Biochemist: The target is a RiboL-PSP-HEPN domain-containing protein from Cyanophyceae.

Target sequence: MPRRVSLSGQNLSLSDIKDYYDDSKRALTLYFSLHSFNYNYRFVDCNINEIEQELQARLDELDRLTSFSILSSLEASLRMDYLTRCNQKKKDALSRKMRRIYQIRGSRASLEDNILRLWKEAYPEYKSFISEVITAFKYRHWLAHGRYWEPKLGRIYDYYSLYDLAYSMEHLLTSLN

Starting minibinder: GRLERIRKALQFAEDYKQLQISSLEFRTEEALRRAGGGEAAEAVLRSFEAQLADILRRYPKSVADVLS

Modelled complex:
Amino acid sequence: MPRRVSLSGQNLSLSDIKDYYDDSKRALTLYFSLHSFNYNYRFVDCNINEIEQELQARLDELDRLTSFSILSSLEASLRMDYLTRCNQKKKDALSRKMRRIYQIRGSRASLEDNILRLWKEAYPEYKSFISEVITAFKYRHWLAHGRYWEPKLGRIYDYYSLYDLAYSMEHLLTSLN
Amino acid sequence: GRLERIRKALQFAEDYKQLQISSLEFRTEEALRRAGGGEAAEAVLRSFEAQLADILRRYPKSVADVLS
Repeated sequence: MPRRVSLSGQNLSLSDIKDYYDDSKRALTLYFSLHSFNYNYRFVDCNINEIEQELQARLDELDRLTSFSILSSLEASLRMDYLTRCNQKKKDALSRKMRRIYQIRGSRASLEDNILRLWKEAYPEYKSFISEVITAFKYRHWLAHGRYWEPKLGRIYDYYSLYDLAYSMEHLLTSLN
Repeated sequence: GRLERIRKALQFAEDYKQLQISSLEFRTEEALRRAGGGEAAEAVLRSFEAQLADILRRYPKSVADVLS
């Protein structure tokens, strides 16, 4: 019998991450606008176009860092759902299949090859959406490992689309309970 | 039954599609306000068109799509 994992309670919610994103975007936008009001020493050697280009680069990186956080929050939700189904002995087909995997893999089951695969098998009517979730975690892998290769993901990801994806997956988790 | 599950899945797919379109429209309007006009605004619109096309391509269109 695999050992149970202790939950930290430190995982961020999607709303926490959205608040941080909104505040950070606002702060960056304000900071880069100060060139007009205060002759900011930071920008003394920059023209207006260079300042805008740097702001856009900062916003692009904020998008990527926040996207990583969104997907990490979603992983926590998926893994907590997996553990709940295993521990509470729910009787639906998905939960029964998850308990079988739990006997082998415990808390270390693969998100893609075990958890999300079982979701696709149990709910084939959602398989297209679940496949989008799987591909989003491939995007996170690319973000986590230095973005040095060309990913073959089949779509464009950004913070806003990933927030909507994660929000929809969390709704699905609760509605199919 | 099975039909109700399929209807719920189709509604979920539609809700997800509309959520993504609404988010895209919101940020496109914001970007257009920042761009003003000219080449910058044209780039924003090209990005919108590409992203919208991607969203629409992924939407399941029928019961057969859900069942396949």

Structural biologist: All structures and outcomes here are computed rather than measured, with each mutation's effect inferred from the predicted interface.

Biochemist: What happens with R to Y at position 5 and F to L at position 12, in the binder's first helix?

Structural biologist: R5 forms a salt bridge with target E125 and hydrogen-bonds to the backbone of A122. F12 nestles among target Y126, F129, S168, H171 and L172. The pair is predicted to be severely damaging, leaving no reliable binding pose. Losing the charge, the ring or both could be responsible.

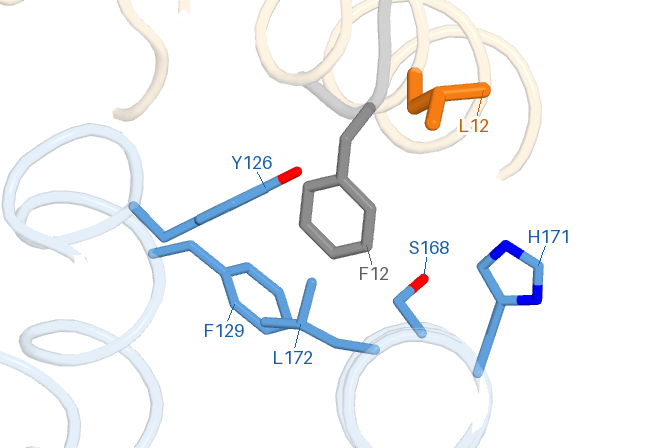
F to L at position 12, overlaid on the template's pose near target Y126, F129, S168, H171 and L172, with the old side chain gray, the new orange and the target blue. Here and below, any dashes link polar atoms that lie close in one sampled model; only those that persist from model to model count as bonds in the text.

Biochemist: And E to L at position 14 with K to M at position 17?

Structural biologist: Neither first-helix residue has a lasting target contact. The variant ranks higher and becomes the template. The new side chains also stay off the target, but binder D65 now meets target E125, K127 and S128, while binder V66 and S68 let go. The benefit may be indirect, perhaps through helix packing, and neither mutation can be credited alone.

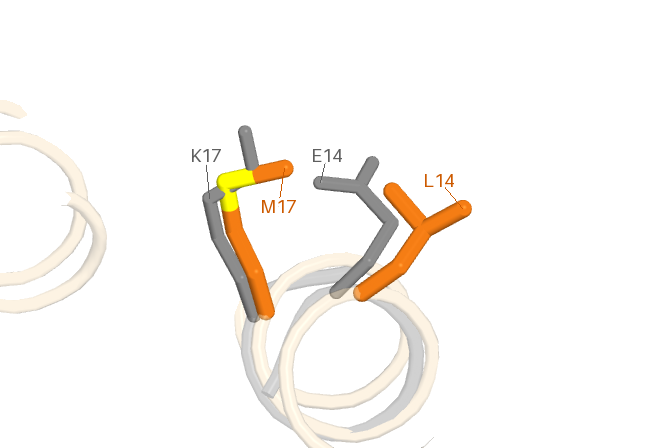
E to L at position 14 and K to M at position 17, with no target residue near enough to show.

Biochemist: What about R to Y at position 58, in the second helix?

Structural biologist: R58 pairs with target E132, though it also lies near the positive target R155. The mutation is predicted to impair binding. Tyrosine rests against target S128, F129 and E132, which apparently cannot make up for the lost salt bridge.

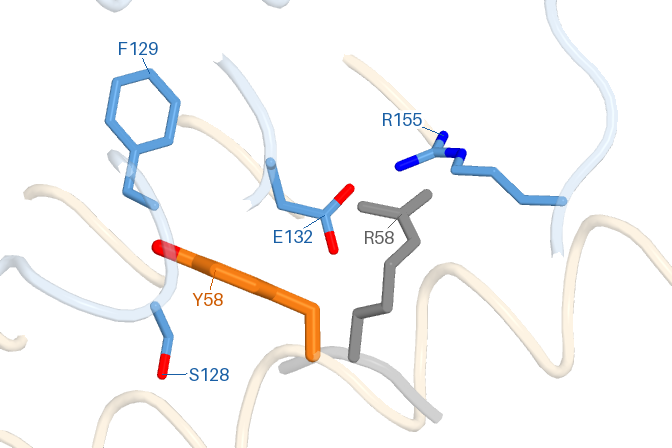
R to Y at position 58, with target S128, F129, E132 and R155.

Biochemist: L to K at position 19?

Structural biologist: This first-helix leucine leans on target D164. Lysine is predicted to be tolerated, with no clear gain, so the template stays. It keeps that contact and reaches target Y167, probably because its long carbon chain can stand in for leucine.

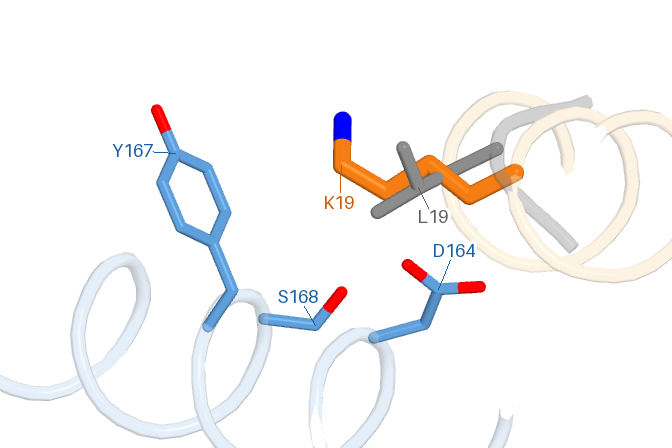
L to K at position 19, with target D164, Y167 and S168.

Biochemist: How does K to E at position 8 fare?

Structural biologist: K8, in the first helix, only grazes target Y126, S175 and L176. Reversing its charge is predicted to be harmless, though no improvement. Glutamate just brushes Y126, so this position seems too peripheral for charge to matter much.

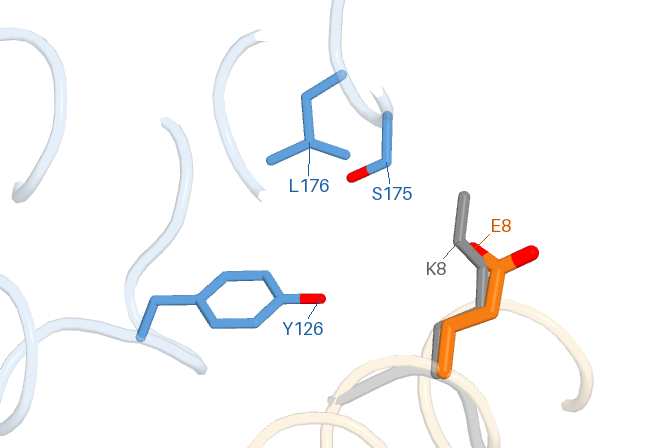
K to E at position 8, with target Y126, S175 and L176.

Biochemist: And R to L at position 34?

Structural biologist: Late in the first helix, R34 makes a salt bridge to target E52 and a hydrogen bond to Q56. The variant ranks about level with the template. Leucine loses hold of the target, and the salt bridges from binder R27 to target D158 and binder E30 to target K25 disappear too. These probably exposed pairs seem to contribute little.

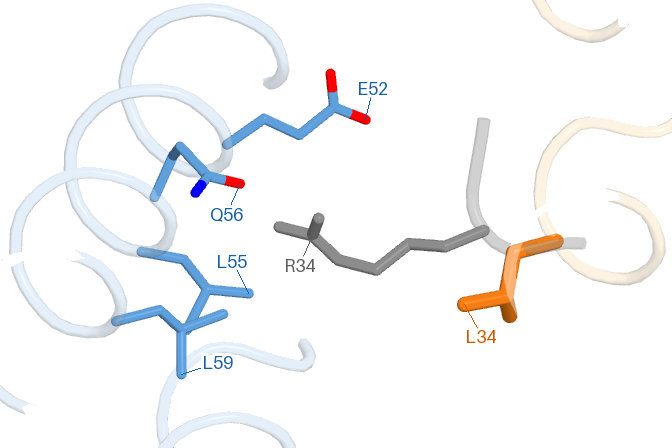
R to L at position 34, with target E52, L55, Q56 and L59.

Biochemist: What does K to Y at position 61 do?

Structural biologist: K61, in the second helix, skims target S128. The mutation is predicted to be harmful. Tyrosine skims the same serine, and binder R5 adds packing against target E125, so the contacts don't explain the drop.

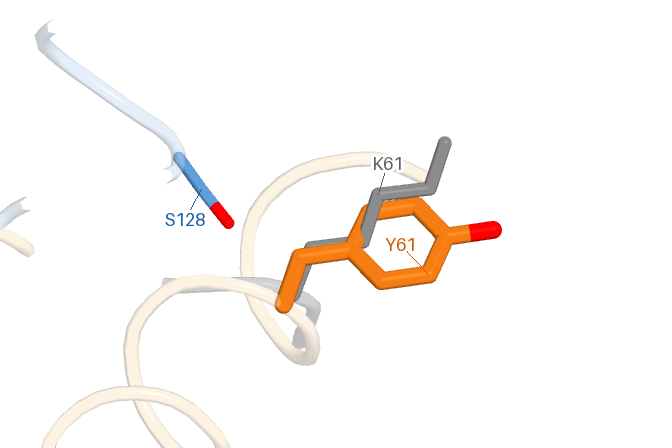
K to Y at position 61, with target S128.

Biochemist: Suppose we combine R to Q at position 5 with Y to M at position 16?

Structural biologist: R5 has its salt bridge to target E125. Y16, midway along the first helix, lies against target F129, E132, L165 and S168 and hydrogen-bonds to E132. This variant ranks far lower, and no dependable pose emerges. It removes both a charge and a hydrogen-bonding ring, so the blame can't be divided.

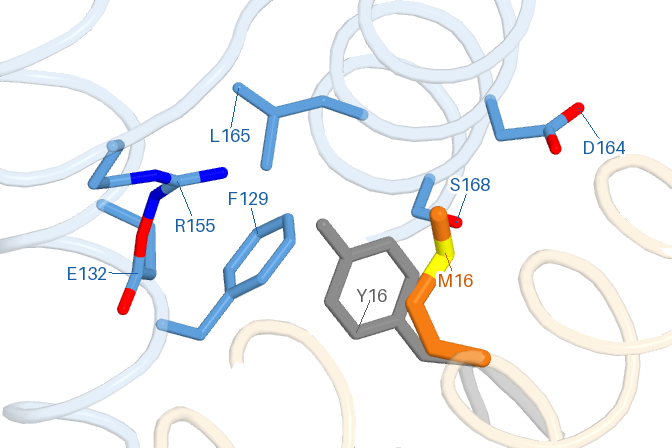
Y to M at position 16, with target F129, E132, R155, D164, L165 and S168.

Biochemist: D to R at position 65?

Structural biologist: D65, in the second helix, sits against target E125, K127 and S128, hydrogen-bonding to the serine's backbone and side chain. Arginine is predicted to be damaging. It still touches K127 and S128 but loses the hydrogen bonds, which suggests that a short acceptor suits this spot better than a long donor.

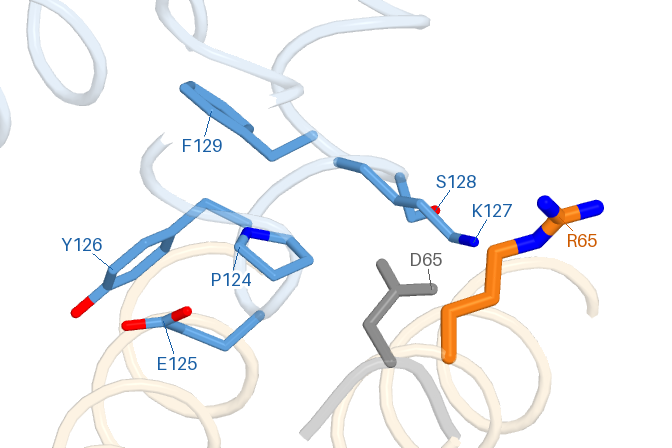
D to R at position 65, with target P124, E125, Y126, K127, S128 and F129.

Biochemist: What about Y to R at position 16?

Structural biologist: That replaces the ring lying on target F129 and L165 and the hydroxyl bonded to E132. The variant ranks lower. Arginine keeps F129 and S168 and forms a salt bridge with E132, but loses L165. The charge pair evidently doesn't replace the ring's fit against hydrophobic neighbours.

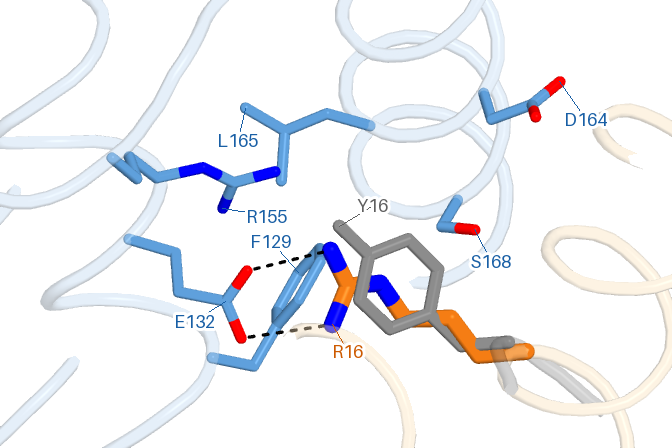
Y to R at position 16, with target F129, E132, R155, D164, L165 and S168.

Biochemist: And A to M at position 9?

Structural biologist: This first-helix alanine tucks against target E125 and Y126. Methionine is predicted to impair binding severely. It touches the same residues, so no lost contact explains the result. The likeliest reason is crowding where the helix comes close to that target loop.

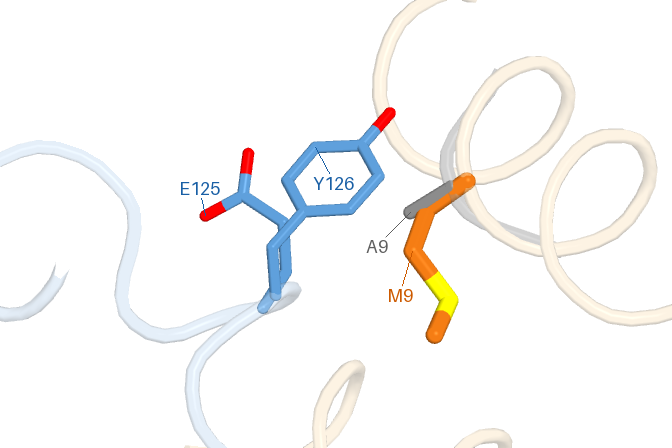
A to M at position 9, with target E125 and Y126.

Biochemist: How about R to E at position 34 together with K to Q at position 61?

Structural biologist: R34 bonds to target E52 and Q56, while K61 lightly touches target S128. The pair is predicted to be tolerated, leaving the template unchanged. Glutamine still grazes S128, glutamate has no stable partner, and the salt bridges of binder R27 and E30 vanish again. That end of the interface looks forgiving.

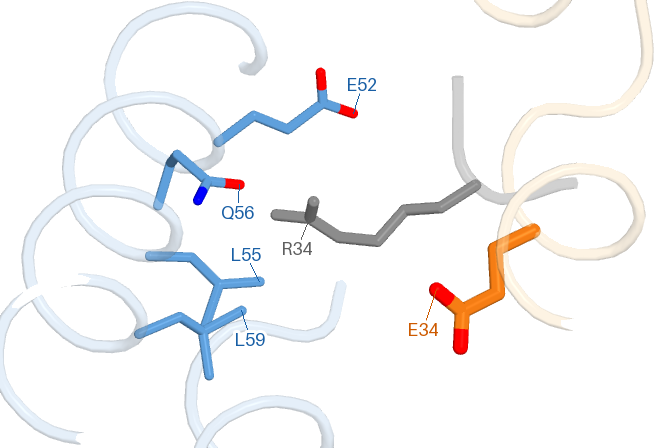
R to E at position 34, with target E52, L55, Q56 and L59.

Biochemist: Y to L at position 16?

Structural biologist: The tyrosine spans target F129, E132, L165 and S168. Leucine is predicted to be very harmful, and it retains only F129. Hydrophobicity alone seems insufficient. Reach and a polar tip probably matter too, which would fit the milder loss with arginine.

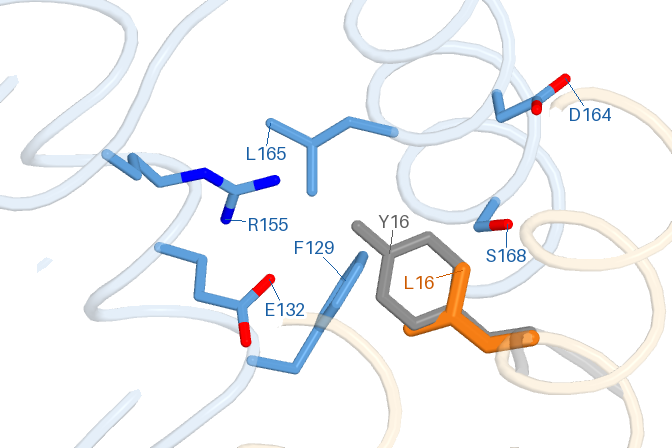
Y to L at position 16, with target F129, E132, R155, D164, L165 and S168.

Biochemist: What comes of D to R at position 54?

Structural biologist: D54, in the second helix, has only a glancing contact with target R155. The ranking hardly moves, and the template stays. Arginine brushes target G154, R155 and I156, probably too loosely for charge to count. Added packing of binder F26 on target Y160 and binder R27 on target D158 brings no clear gain.

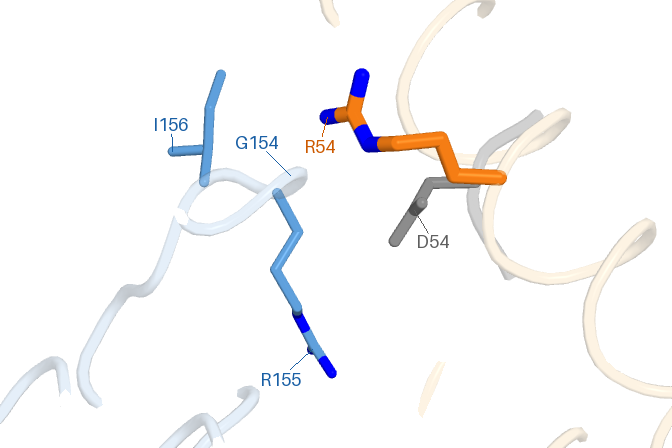
D to R at position 54, with target G154, R155 and I156.

Biochemist: And P to E at position 60?

Structural biologist: P60 lies in the second helix, with no persistent target contact. The mutation is predicted to be advantageous and joins the template. Glutamate doesn't engage the target either, but binder Y16, F26 and R27 gain packing on target D164, Y160 and D158, respectively. Proline lacks the backbone NH that helices use for hydrogen bonding, so replacing it may steady the helix.

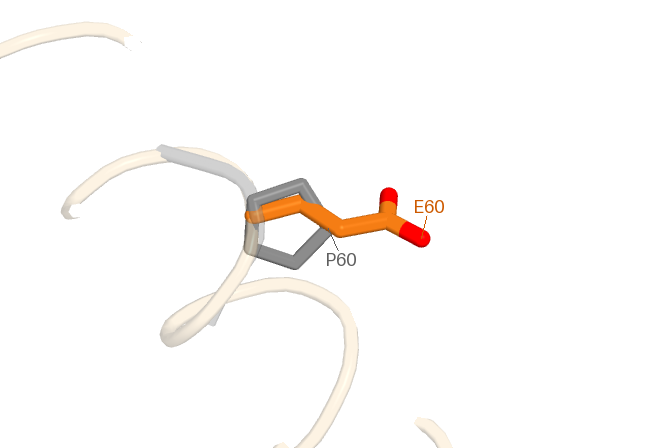
P to E at position 60, with no target residue near enough to show.

Biochemist: What about R to Y at position 5 with Q to Y at position 20?

Structural biologist: R5 holds target A122 and E125, while Q20, also in the first helix, only grazes target R155 and D164. The variant ranks much lower. Y5 finds no lasting partner, Y20 meets target S161, and binder Y16 and R27 lose packing on target E132 and D158. Losing the arginine is a plausible cause, but added bulk at position 20 could also contribute.

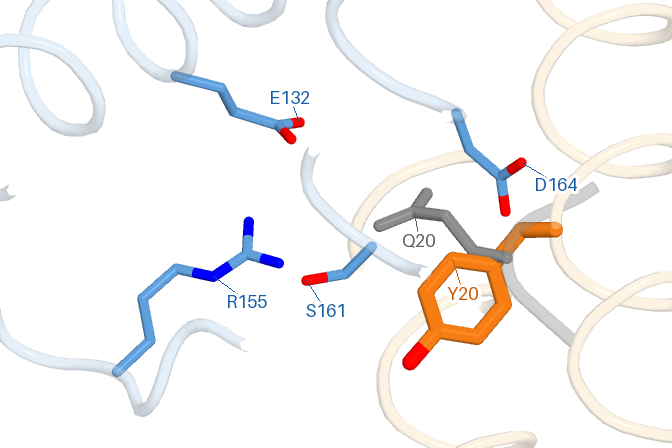
Q to Y at position 20, with target E132, R155, S161 and D164.

Biochemist: Which design comes out best overall?

Structural biologist: The one carrying E to L at position 14, K to M at position 17 and P to E at position 60. It ranks far higher than the start and has a confidently predicted interface, although none of these positions steadily touches the target.

Final sequence: GRLERIRKALQFALDYMQLQISSLEFRTEEALRRAGGGEAAEAVLRSFEAQLADILRRYEKSVADVLS

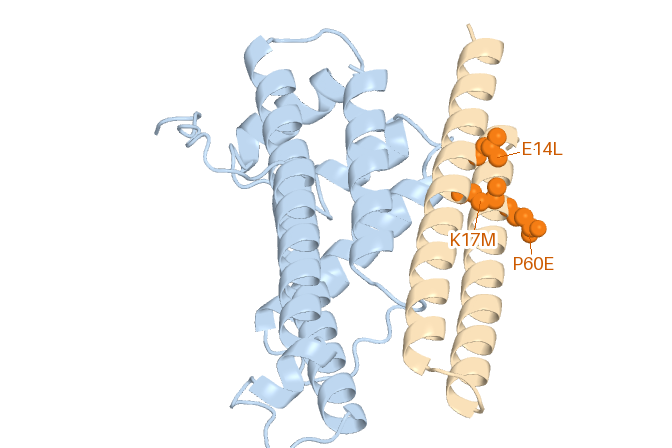
The final complex, with the target pale blue, the binder pale orange and the side chains that differ from the start as orange spheres.

Biochemist: So what does this target want from a binder?

Structural biologist: The predictions favor a small residue at binder position 9, against target E125 and Y126, and tyrosine at 16, covering target F129 and L165 while bonding to E132. They favor arginine at 58 for target E132 and a short acceptor such as aspartate at 65 for target S128. Arginine at 5, paired with target E125, and phenylalanine at 12, in the largely aromatic patch around target Y126 and F129, also look worth keeping, though neither is changed alone.

Binder positions 8, 19, 34 and 54 accept the substitutions tried, without benefit. Away from the interface, the predictions prefer leucine at 14 together with methionine at 17. They argue against bulk at 9, leucine or arginine at 16, tyrosine at 58 or 61, arginine at 65 and proline at 60.